Researcher: The target is an Fe-S oxidoreductase from an unclassified Sulfuricurvum: MQTVIPATATTPKITIDKSRNFFSFEGESFPEDVKAFFDPIMSPIESHLRSLNDSQVTFEFFLTYFNSASTKVFFNLFTLLEDVSEFNLINVDWKFHAEDDTAEEFGREFQEDLSNVNFNFVAI

The starting nanobody, numbered sequentially along its chain, is: EVKLVESGGGLVQPGGSLRLSCAASGSTFNAIFMGWYRQTPGKQRDLVADILRSGYAYYGDSVKGRFTISRDNTKNTVYLQMNSLKPEDTAVYYCYGLGRGGKDYWGQGTQVTVSS

Predicted structure:
Amino acid sequence: MQTVIPATATTPKITIDKSRNFFSFEGESFPEDVKAFFDPIMSPIESHLRSLNDSQVTFEFFLTYFNSASTKVFFNLFTLLEDVSEFNLINVDWKFHAEDDTAEEFGREFQEDLSNVNFNFVAI
Amino acid sequence: EVKLVESGGGLVQPGGSLRLSCAASGSTFNAIFMGWYRQTPGKQRDLVADILRSGYAYYGDSVKGRFTISRDNTKNTVYLQMNSLKPEDTAVYYCYGLGRGGKDYWGQGTQVTVSS
Repeated sequence: MQTVIPATATTPKITIDKSRNFFSFEGESFPEDVKAFFDPIMSPIESHLRSLNDSQVTFEFFLTYFNSASTKVFFNLFTLLEDVSEFNLINVDWKFHAEDDTAEEFGREFQEDLSNVNFNFVAI
Repeated sequence: EVKLVESGGGLVQPGGSLRLSCAASGSTFNAIFMGWYRQTPGKQRDLVADILRSGYAYYGDSVKGRFTISRDNTKNTVYLQMNSLKPEDTAVYYCYGLGRGGKDYWGQGTQVTVSS
């Protein structure tokens, strides 16, 4: 079953497909209350991922802007992905507009501490 | 070792202005974001404004149009110009840096009090 949280002016579109182990984040992220927005989303994702073994998981990101509070949420998510990559095959597709040097730089920053996650850069 | 040092806080009347500054120690510090959070007693720190290396800035809804953030990457310094101050802006303001690997850097905080 797929859950889709629609985008708003300040929050990304989020797709959660636990049956296919597919998760995506698209748009902009600068919610006024980062914890109130992200905690209900990230907790179930974490519980699901930590229940997996010998599974393949795909995260897709196409983020055009996000503030420092949201950036910290994504660093914590990538830490979780590195943790679970010990027992699972974790793929991340980091998508960005070809002219968006800032978005590409963020992807490089997120990738830097990941050793066991397959991190792919996709210029569009 | 990176240290963030705030200055410019104080007491001001409603409608007044203050300019906060925050300098980072260490010439090699190059934060992804620099910015300001604020905290009132009993509440979590709220993001006031932050600014990317590129100069792209974000403002919380309650300060948009009244506050201006800027940074000088060569001095590792961030500034917050606060205009049209209101009593609800009263808080401790913390300088913030988000560094390499997602590491948080916090200043000690500077009190801003807006009172008639």

All structures and binding outcomes here are computed predictions, not measurements.

The first trial is Asp50Ser+Tyr96Ile. The binder's Asp50, in CDR2, hydrogen-bonds to the backbone and side chain of the target's Ser68, which Tyr96 in CDR3 only grazes. Does the pair hurt binding?

Modeller: Yes, it hurts predicted binding badly, and no reliable bound arrangement emerges. Serine may be too short to keep the aspartate's hydrogen bonds, though either mutation could be responsible.

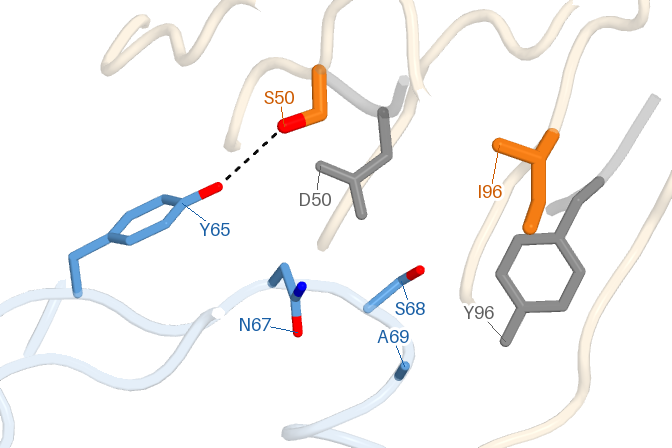
Asp50Ser+Tyr96Ile is shown near the target's Asn67 and Ser68, with old side chains gray, new ones orange and target residues blue. Dashes in these pictures mark polar contacts in a single prediction; the discussion ignores those that don't recur across predictions.

Researcher: Ile32 in CDR1 rests against the target's Phe106 and Glu109. Does Ile32Leu reduce affinity?

Modeller: No, it leaves predicted affinity about as is, so the parent stays. Leucine keeps the target's Glu109 and trades Phe106 for Phe75, plausibly an even exchange of aromatic neighbours.

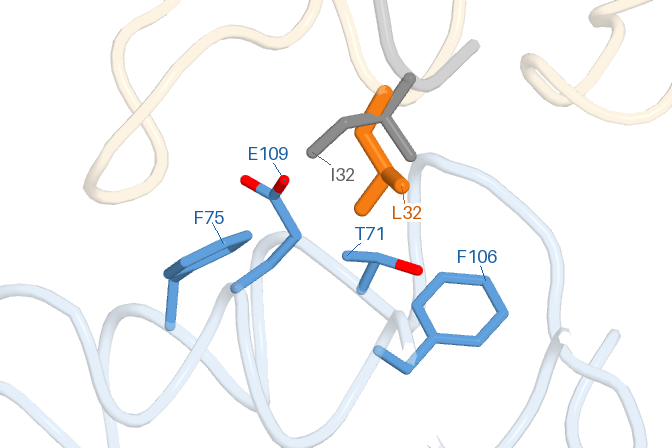
Ile32Leu is shown with the target's Phe75, Phe106 and Glu109.

Researcher: Next is Ser54Ile+Gly101Asn. Ser54 in CDR2 brushes the target's Thr102, and Gly101 in CDR3 skims the target's Phe75, Glu109 and Asp113. Does this variant bind more tightly than the parent?

Modeller: No; predicted binding is weaker, and its placement is uncertain. Both side chains grow, so crowding is possible, but such faint original contacts don't explain the loss.

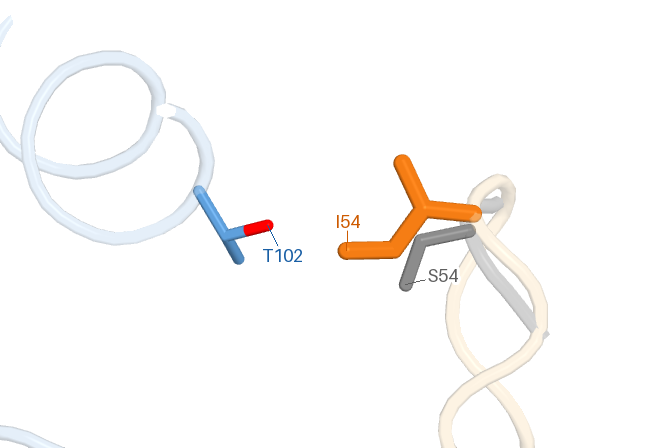
Ser54Ile is overlaid on the parent's pose beside the target's Thr102.

Researcher: Phe33 in CDR1 nestles among the target's Asn67, Ser68, Thr71 and Phe106, while Tyr56 in CDR2 lies against the target's Tyr65. Does Phe33Ile+Tyr56Gly hurt binding?

Modeller: Yes, modelled binding falls sharply, with no dependable complex to inspect. Two aromatic rings go at once, which probably strips away packing against both a loop and the helices of the target.

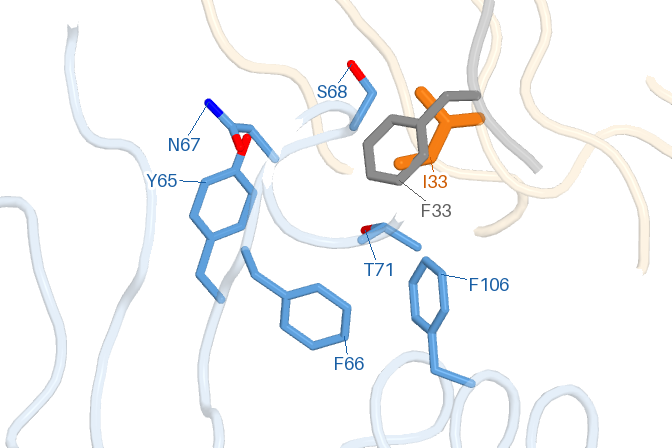
Phe33Ile is shown among the target's Asn67, Ser68, Thr71 and Phe106.

Researcher: In CDR3, Leu98 touches the target's Thr71, and the backbone of Gly102 hydrogen-bonds to the target's Lys72. Does Leu98Phe+Gly102Leu reduce affinity?

Modeller: Yes, it greatly reduces predicted affinity, and the binder cannot be placed with confidence. The added bulk may not fit against the target's helix, or the loop may need glycine's flexibility.

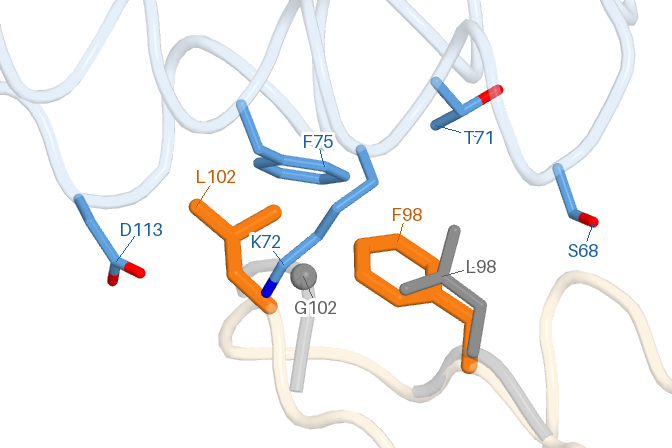
Leu98Phe+Gly102Leu is overlaid on the parent's pose near the target's Thr71, Lys72 and Phe75.

Researcher: In CDR2, Arg53 forms a salt bridge with the target's Glu105, and Tyr58 leans on the target's Phe30 and Asn67. Does the Arg53Asn+Tyr58Met variant bind more tightly than the parent?

Modeller: No; it is predicted to bind far more weakly, in no well-defined position. Neutral asparagine cannot keep the salt bridge and methionine lacks the flat ring, so both could contribute.

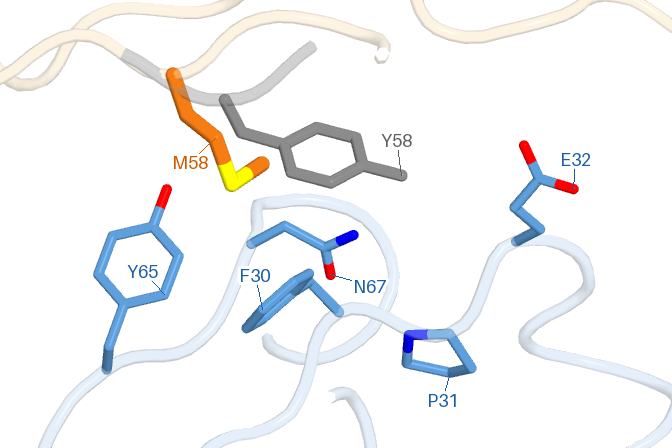
Tyr58Met is shown with the target's Phe30, Tyr65 and Asn67.

Researcher: Now Ala57Val+Gly101Tyr. Ala57 in CDR2 hardly reaches the target's Tyr65, and the binder's Gly101 sits lightly by the target's Phe75, Glu109 and Asp113. Does this hurt binding?

Modeller: Yes, computed binding suffers greatly, and the new contacts can't be trusted. My inference is that at least one of these small residues has little room to grow this much.

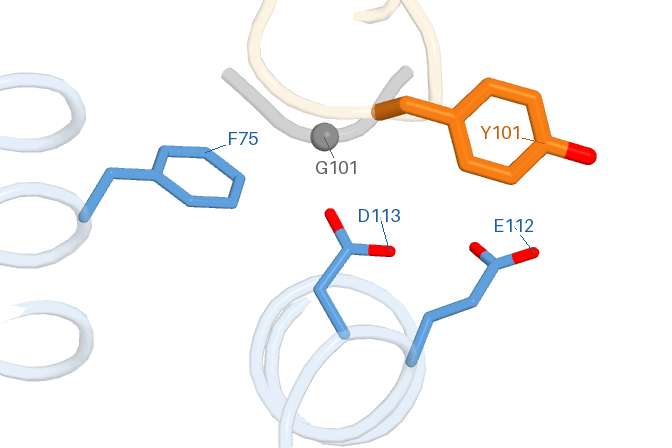
Gly101Tyr is overlaid on the parent's pose by the target's Phe75, Glu112 and Asp113.

Researcher: Tyr56Val+Tyr58Met replaces two CDR2 rings, the first on the target's Tyr65 and the second on its Phe30 and Asn67. Does it reduce affinity?

Modeller: Yes, predicted affinity drops. Valine still meets the target's Tyr65, and methionine touches its Phe30 and Tyr65. The binder's Ser54 gains a hydrogen bond to the target's Thr102, and framework Asp61 no longer sits near the like-charged target Glu32, but binder Asp50 loses its packing on target Ser68. The gains apparently don't make up for the lost packing and broad aromatic surfaces.

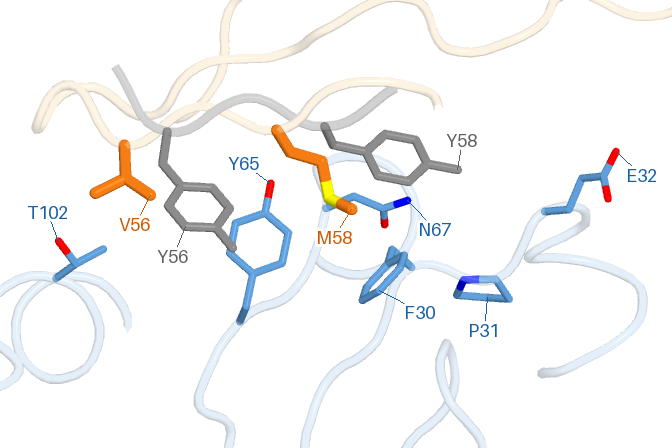
Tyr56Val+Tyr58Met is shown with the target's Phe30, Tyr65 and Asn67.

Researcher: The binder's Tyr56 rests on the target's Tyr65, and Asp104 in CDR3 makes a salt bridge with the target's Lys72. Does the Tyr56Arg+Asp104Glu variant bind more tightly than the parent?

Modeller: Yes, it is predicted to bind far more tightly, and it becomes the parent. Arg56 keeps the contact with the target's Tyr65 and adds a salt bridge to its Glu28. Glu104 keeps the bridge to the target's Lys72 and also packs against it, while the binder's Leu52 now reaches target Tyr65. Both new side chains probably suit their sites by combining a complementary charge with a long stem for packing, though this trial doesn't divide the credit.

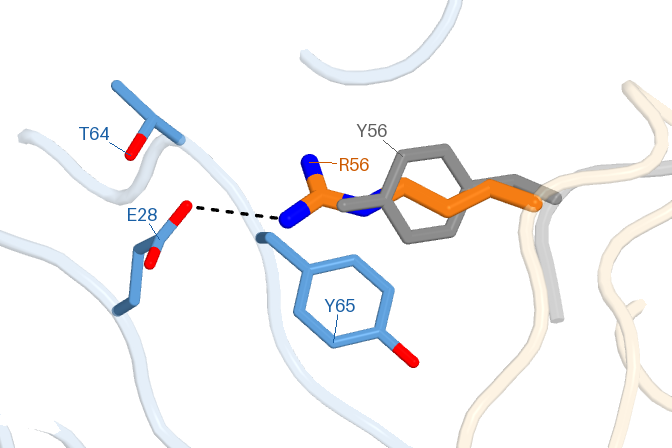
Tyr56Arg is shown with the target's Glu28, Thr64 and Tyr65.

Researcher: Next is Phe33Met+Tyr96Ile. The binder's Phe33 contacts the target's Asn67, Ser68, Thr71 and Phe106, and binder Tyr96 just brushes that serine. Does the pair hurt binding?

Modeller: Yes, severely in the prediction, which finds no convincing fit. Flexible methionine may fill the space less well than a rigid ring. However, Tyr96Ile also appears in an earlier large loss, so it could share the blame.

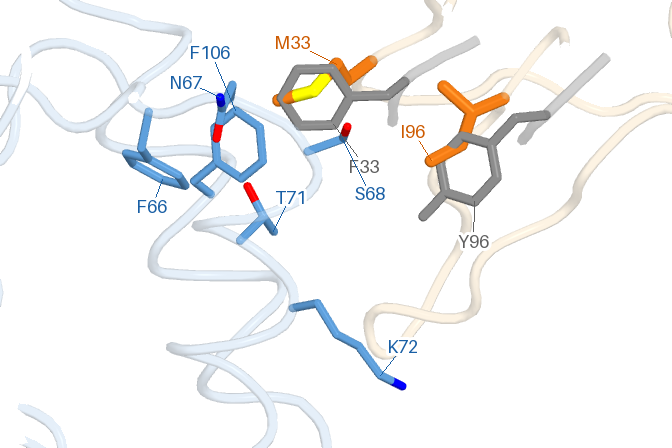
Phe33Met+Tyr96Ile is shown near the target's Asn67, Ser68, Thr71 and Phe106.

Researcher: The binder's Glu104 lies along the target's Lys72 and pairs with its charge. Does Glu104Tyr reduce affinity?

Modeller: Yes, it reduces computed affinity greatly. Tyrosine still touches the lysine, but the salt bridge is gone. Binder Asp50 also loses its bond to the backbone of target Ser68, and binder Leu52 leaves target Tyr65. New polar links from the binder's Arg53, Arg56 and Tyr96 to the target's Glu109, Thr64 and Ser68, respectively, don't compensate. This single mutation suggests that the negative charge matters here.

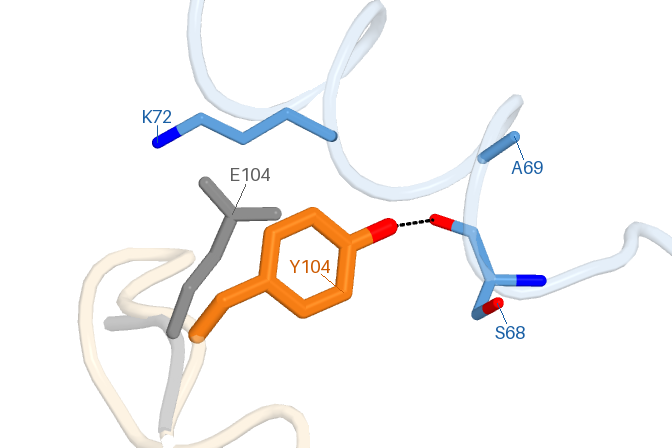
Glu104Tyr is shown with the target's Ser68, Ala69 and Lys72.

Researcher: The binder's Asp50 hydrogen-bonds to the target's Ser68, and binder Leu98 sits against the target's Ser68 and Thr71. Does the Asp50Thr+Leu98Tyr variant bind more tightly than the parent?

Modeller: No; expected binding is much weaker, and the bound geometry is unresolved. Threonine may fail to reproduce the carboxylate's bonds, and tyrosine may be too large for leucine's place.

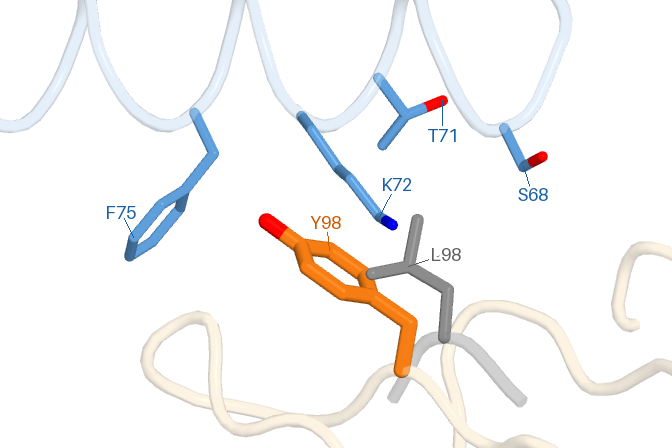
Leu98Tyr is shown with the target's Ser68, Thr71, Lys72 and Phe75.

Researcher: The binder's Gly101 makes only glancing contact with the target's Phe75, Glu109 and Asp113. Does Gly101Ser hurt binding?

Modeller: No, it helps predicted binding and is carried forward. Serine hydrogen-bonds to the target's Asp113, and the binder's neighbouring Arg100 gains packing and a salt bridge with the target's Glu109. A small hydroxyl seems to suit this acidic helix. Asparagine and tyrosine may be too large here, although each comes with a second mutation in its trial.

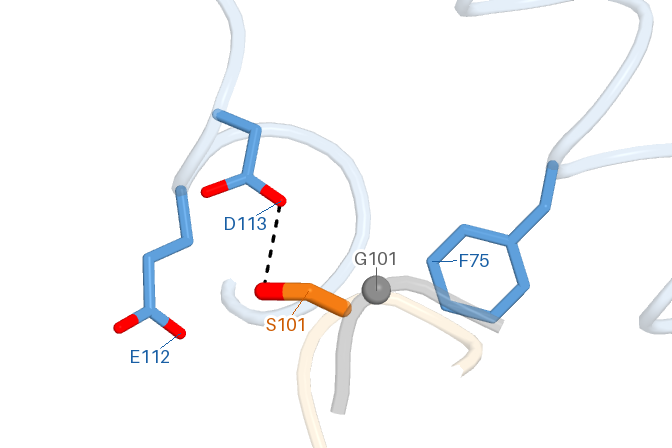
Gly101Ser is shown with the target's Phe75, Glu112 and Asp113.

Researcher: Ser101Gly+Glu104Asp restores two starting residues in CDR3. The serine bonds to the target's Asp113, and the glutamate both packs and pairs with its Lys72. Does this reduce affinity?

Modeller: Yes, modelled affinity falls, so the parent stays. Glycine makes a backbone hydrogen bond to the target's Glu109 but gives up the bond to its Asp113. Aspartate keeps the salt bridge without the packing. Either loss could account for the decline.

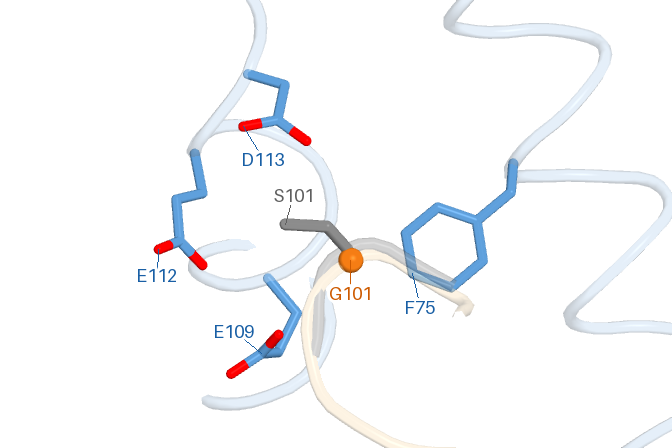
Ser101Gly is shown with the target's Phe75, Glu109, Glu112 and Asp113.

Researcher: The binder's Asp50 holds the target's Ser68 through hydrogen bonds, while binder Gly102 in this parent only grazes the target's Phe75. Does the Asp50Glu+Gly102Gln variant bind more tightly?

Modeller: No; predicted binding is far weaker. Glutamate keeps the bonds to the target's Ser68, and glutamine settles against its Phe75. Farther away, though, the binder's Tyr58 and Asp61 lose hydrogen bonds to the target's Glu32, and Tyr58 comes off the target's Asn67. The longer side chains may nudge the binder out of position even while their own contacts look favorable.

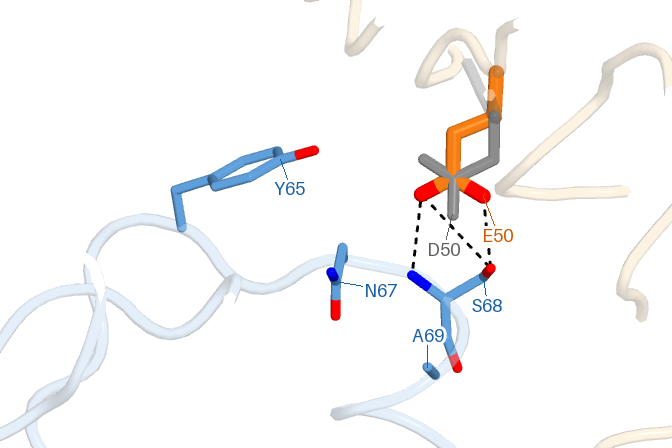
Asp50Glu is shown with the target's Tyr65, Asn67, Ser68 and Ala69.

Researcher: Ala31 in CDR1 has no lasting contact with the target. Does Ala31Ser hurt binding?

Modeller: No, predicted binding is essentially unchanged, and the mutation isn't kept. Serine finds no steady partner either, which is probably why it makes little difference.

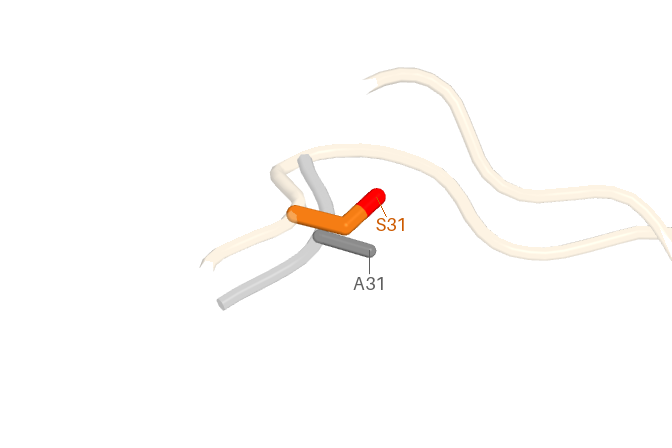
Ala31Ser is shown with no target residue close enough to draw.

Researcher: The binder's Ile32 touches the target's Phe106 and Glu109, and Leu52 in CDR2 touches the target's Tyr65 and Phe106. Does Ile32Asn+Leu52Gln reduce affinity?

Modeller: No, it raises predicted affinity, and both mutations are kept. Asn32 stays against the target's Phe106 and hydrogen-bonds to its Glu109. Gln52 stays against the target's Tyr65 and bonds to the backbone of its Phe66, which the binder's Phe33 now touches too. The amides likely satisfy polar groups that hydrocarbon side chains cannot, while retaining some packing. Neither is tested alone.

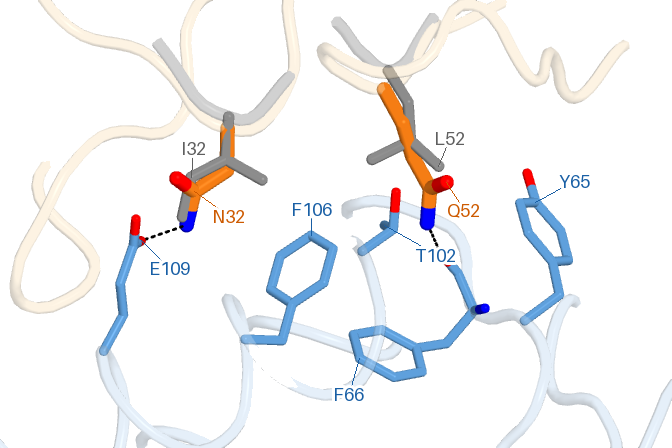
Ile32Asn+Leu52Gln is shown with the target's Tyr65, Phe66, Phe106 and Glu109.

Researcher: Which design is best overall?

Modeller: The one carrying Ile32Asn+Leu52Gln+Tyr56Arg+Gly101Ser+Asp104Glu, which has a confidently modelled interface and is predicted to bind far better than the start. Its sequence is: EVKLVESGGGLVQPGGSLRLSCAASGSTFNANFMGWYRQTPGKQRDLVADIQRSGRAYYGDSVKGRFTISRDNTKNTVYLQMNSLKPEDTAVYYCYGLGRSGKEYWGQGTQVTVSS

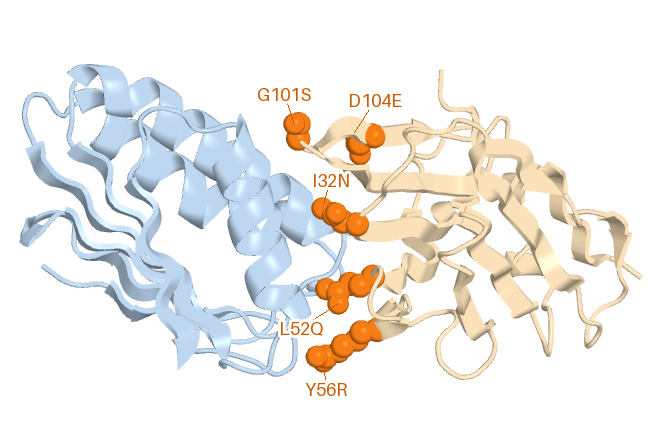
The whole final complex shows the target in pale blue and the binder in pale orange, with side chains that differ from the start as orange spheres.

Researcher: What does this target want from a binder?

Modeller: The predictions favor complementary charges and hydrogen bonds around an aromatic center. The binder's Phe33 packs between the target's Phe66 to Thr71 stretch and its Phe106, with the binder's Asp50 bonding to target Ser68 and binder Leu98 packing nearby. The binder's Tyr58 covers the target's Phe30 and Asn67 and bonds to its Glu32. These four binder residues look worth keeping, though the evidence comes from paired mutations.

The target's acidic helix favors positive charges and small hydrogen-bond donors: binder Arg53 for target Glu105, Arg100 for Glu109 and Glu112, Asn32 for Glu109, and Ser101 for Asp113. Beside the target's Tyr65, long polar side chains do well, with binder Arg56 reaching target Glu28 and binder Gln52 reaching the target's backbone. Binder position 104 favors an acid facing the target's Lys72, although the final model shows Glu104 only packing against it.

The predictions argue against swapping that acid for an aromatic ring and, less certainly, against adding bulk at binder positions 98, 101 and 102, changing Asp50, or replacing interface rings with smaller side chains that offer no new polar bond.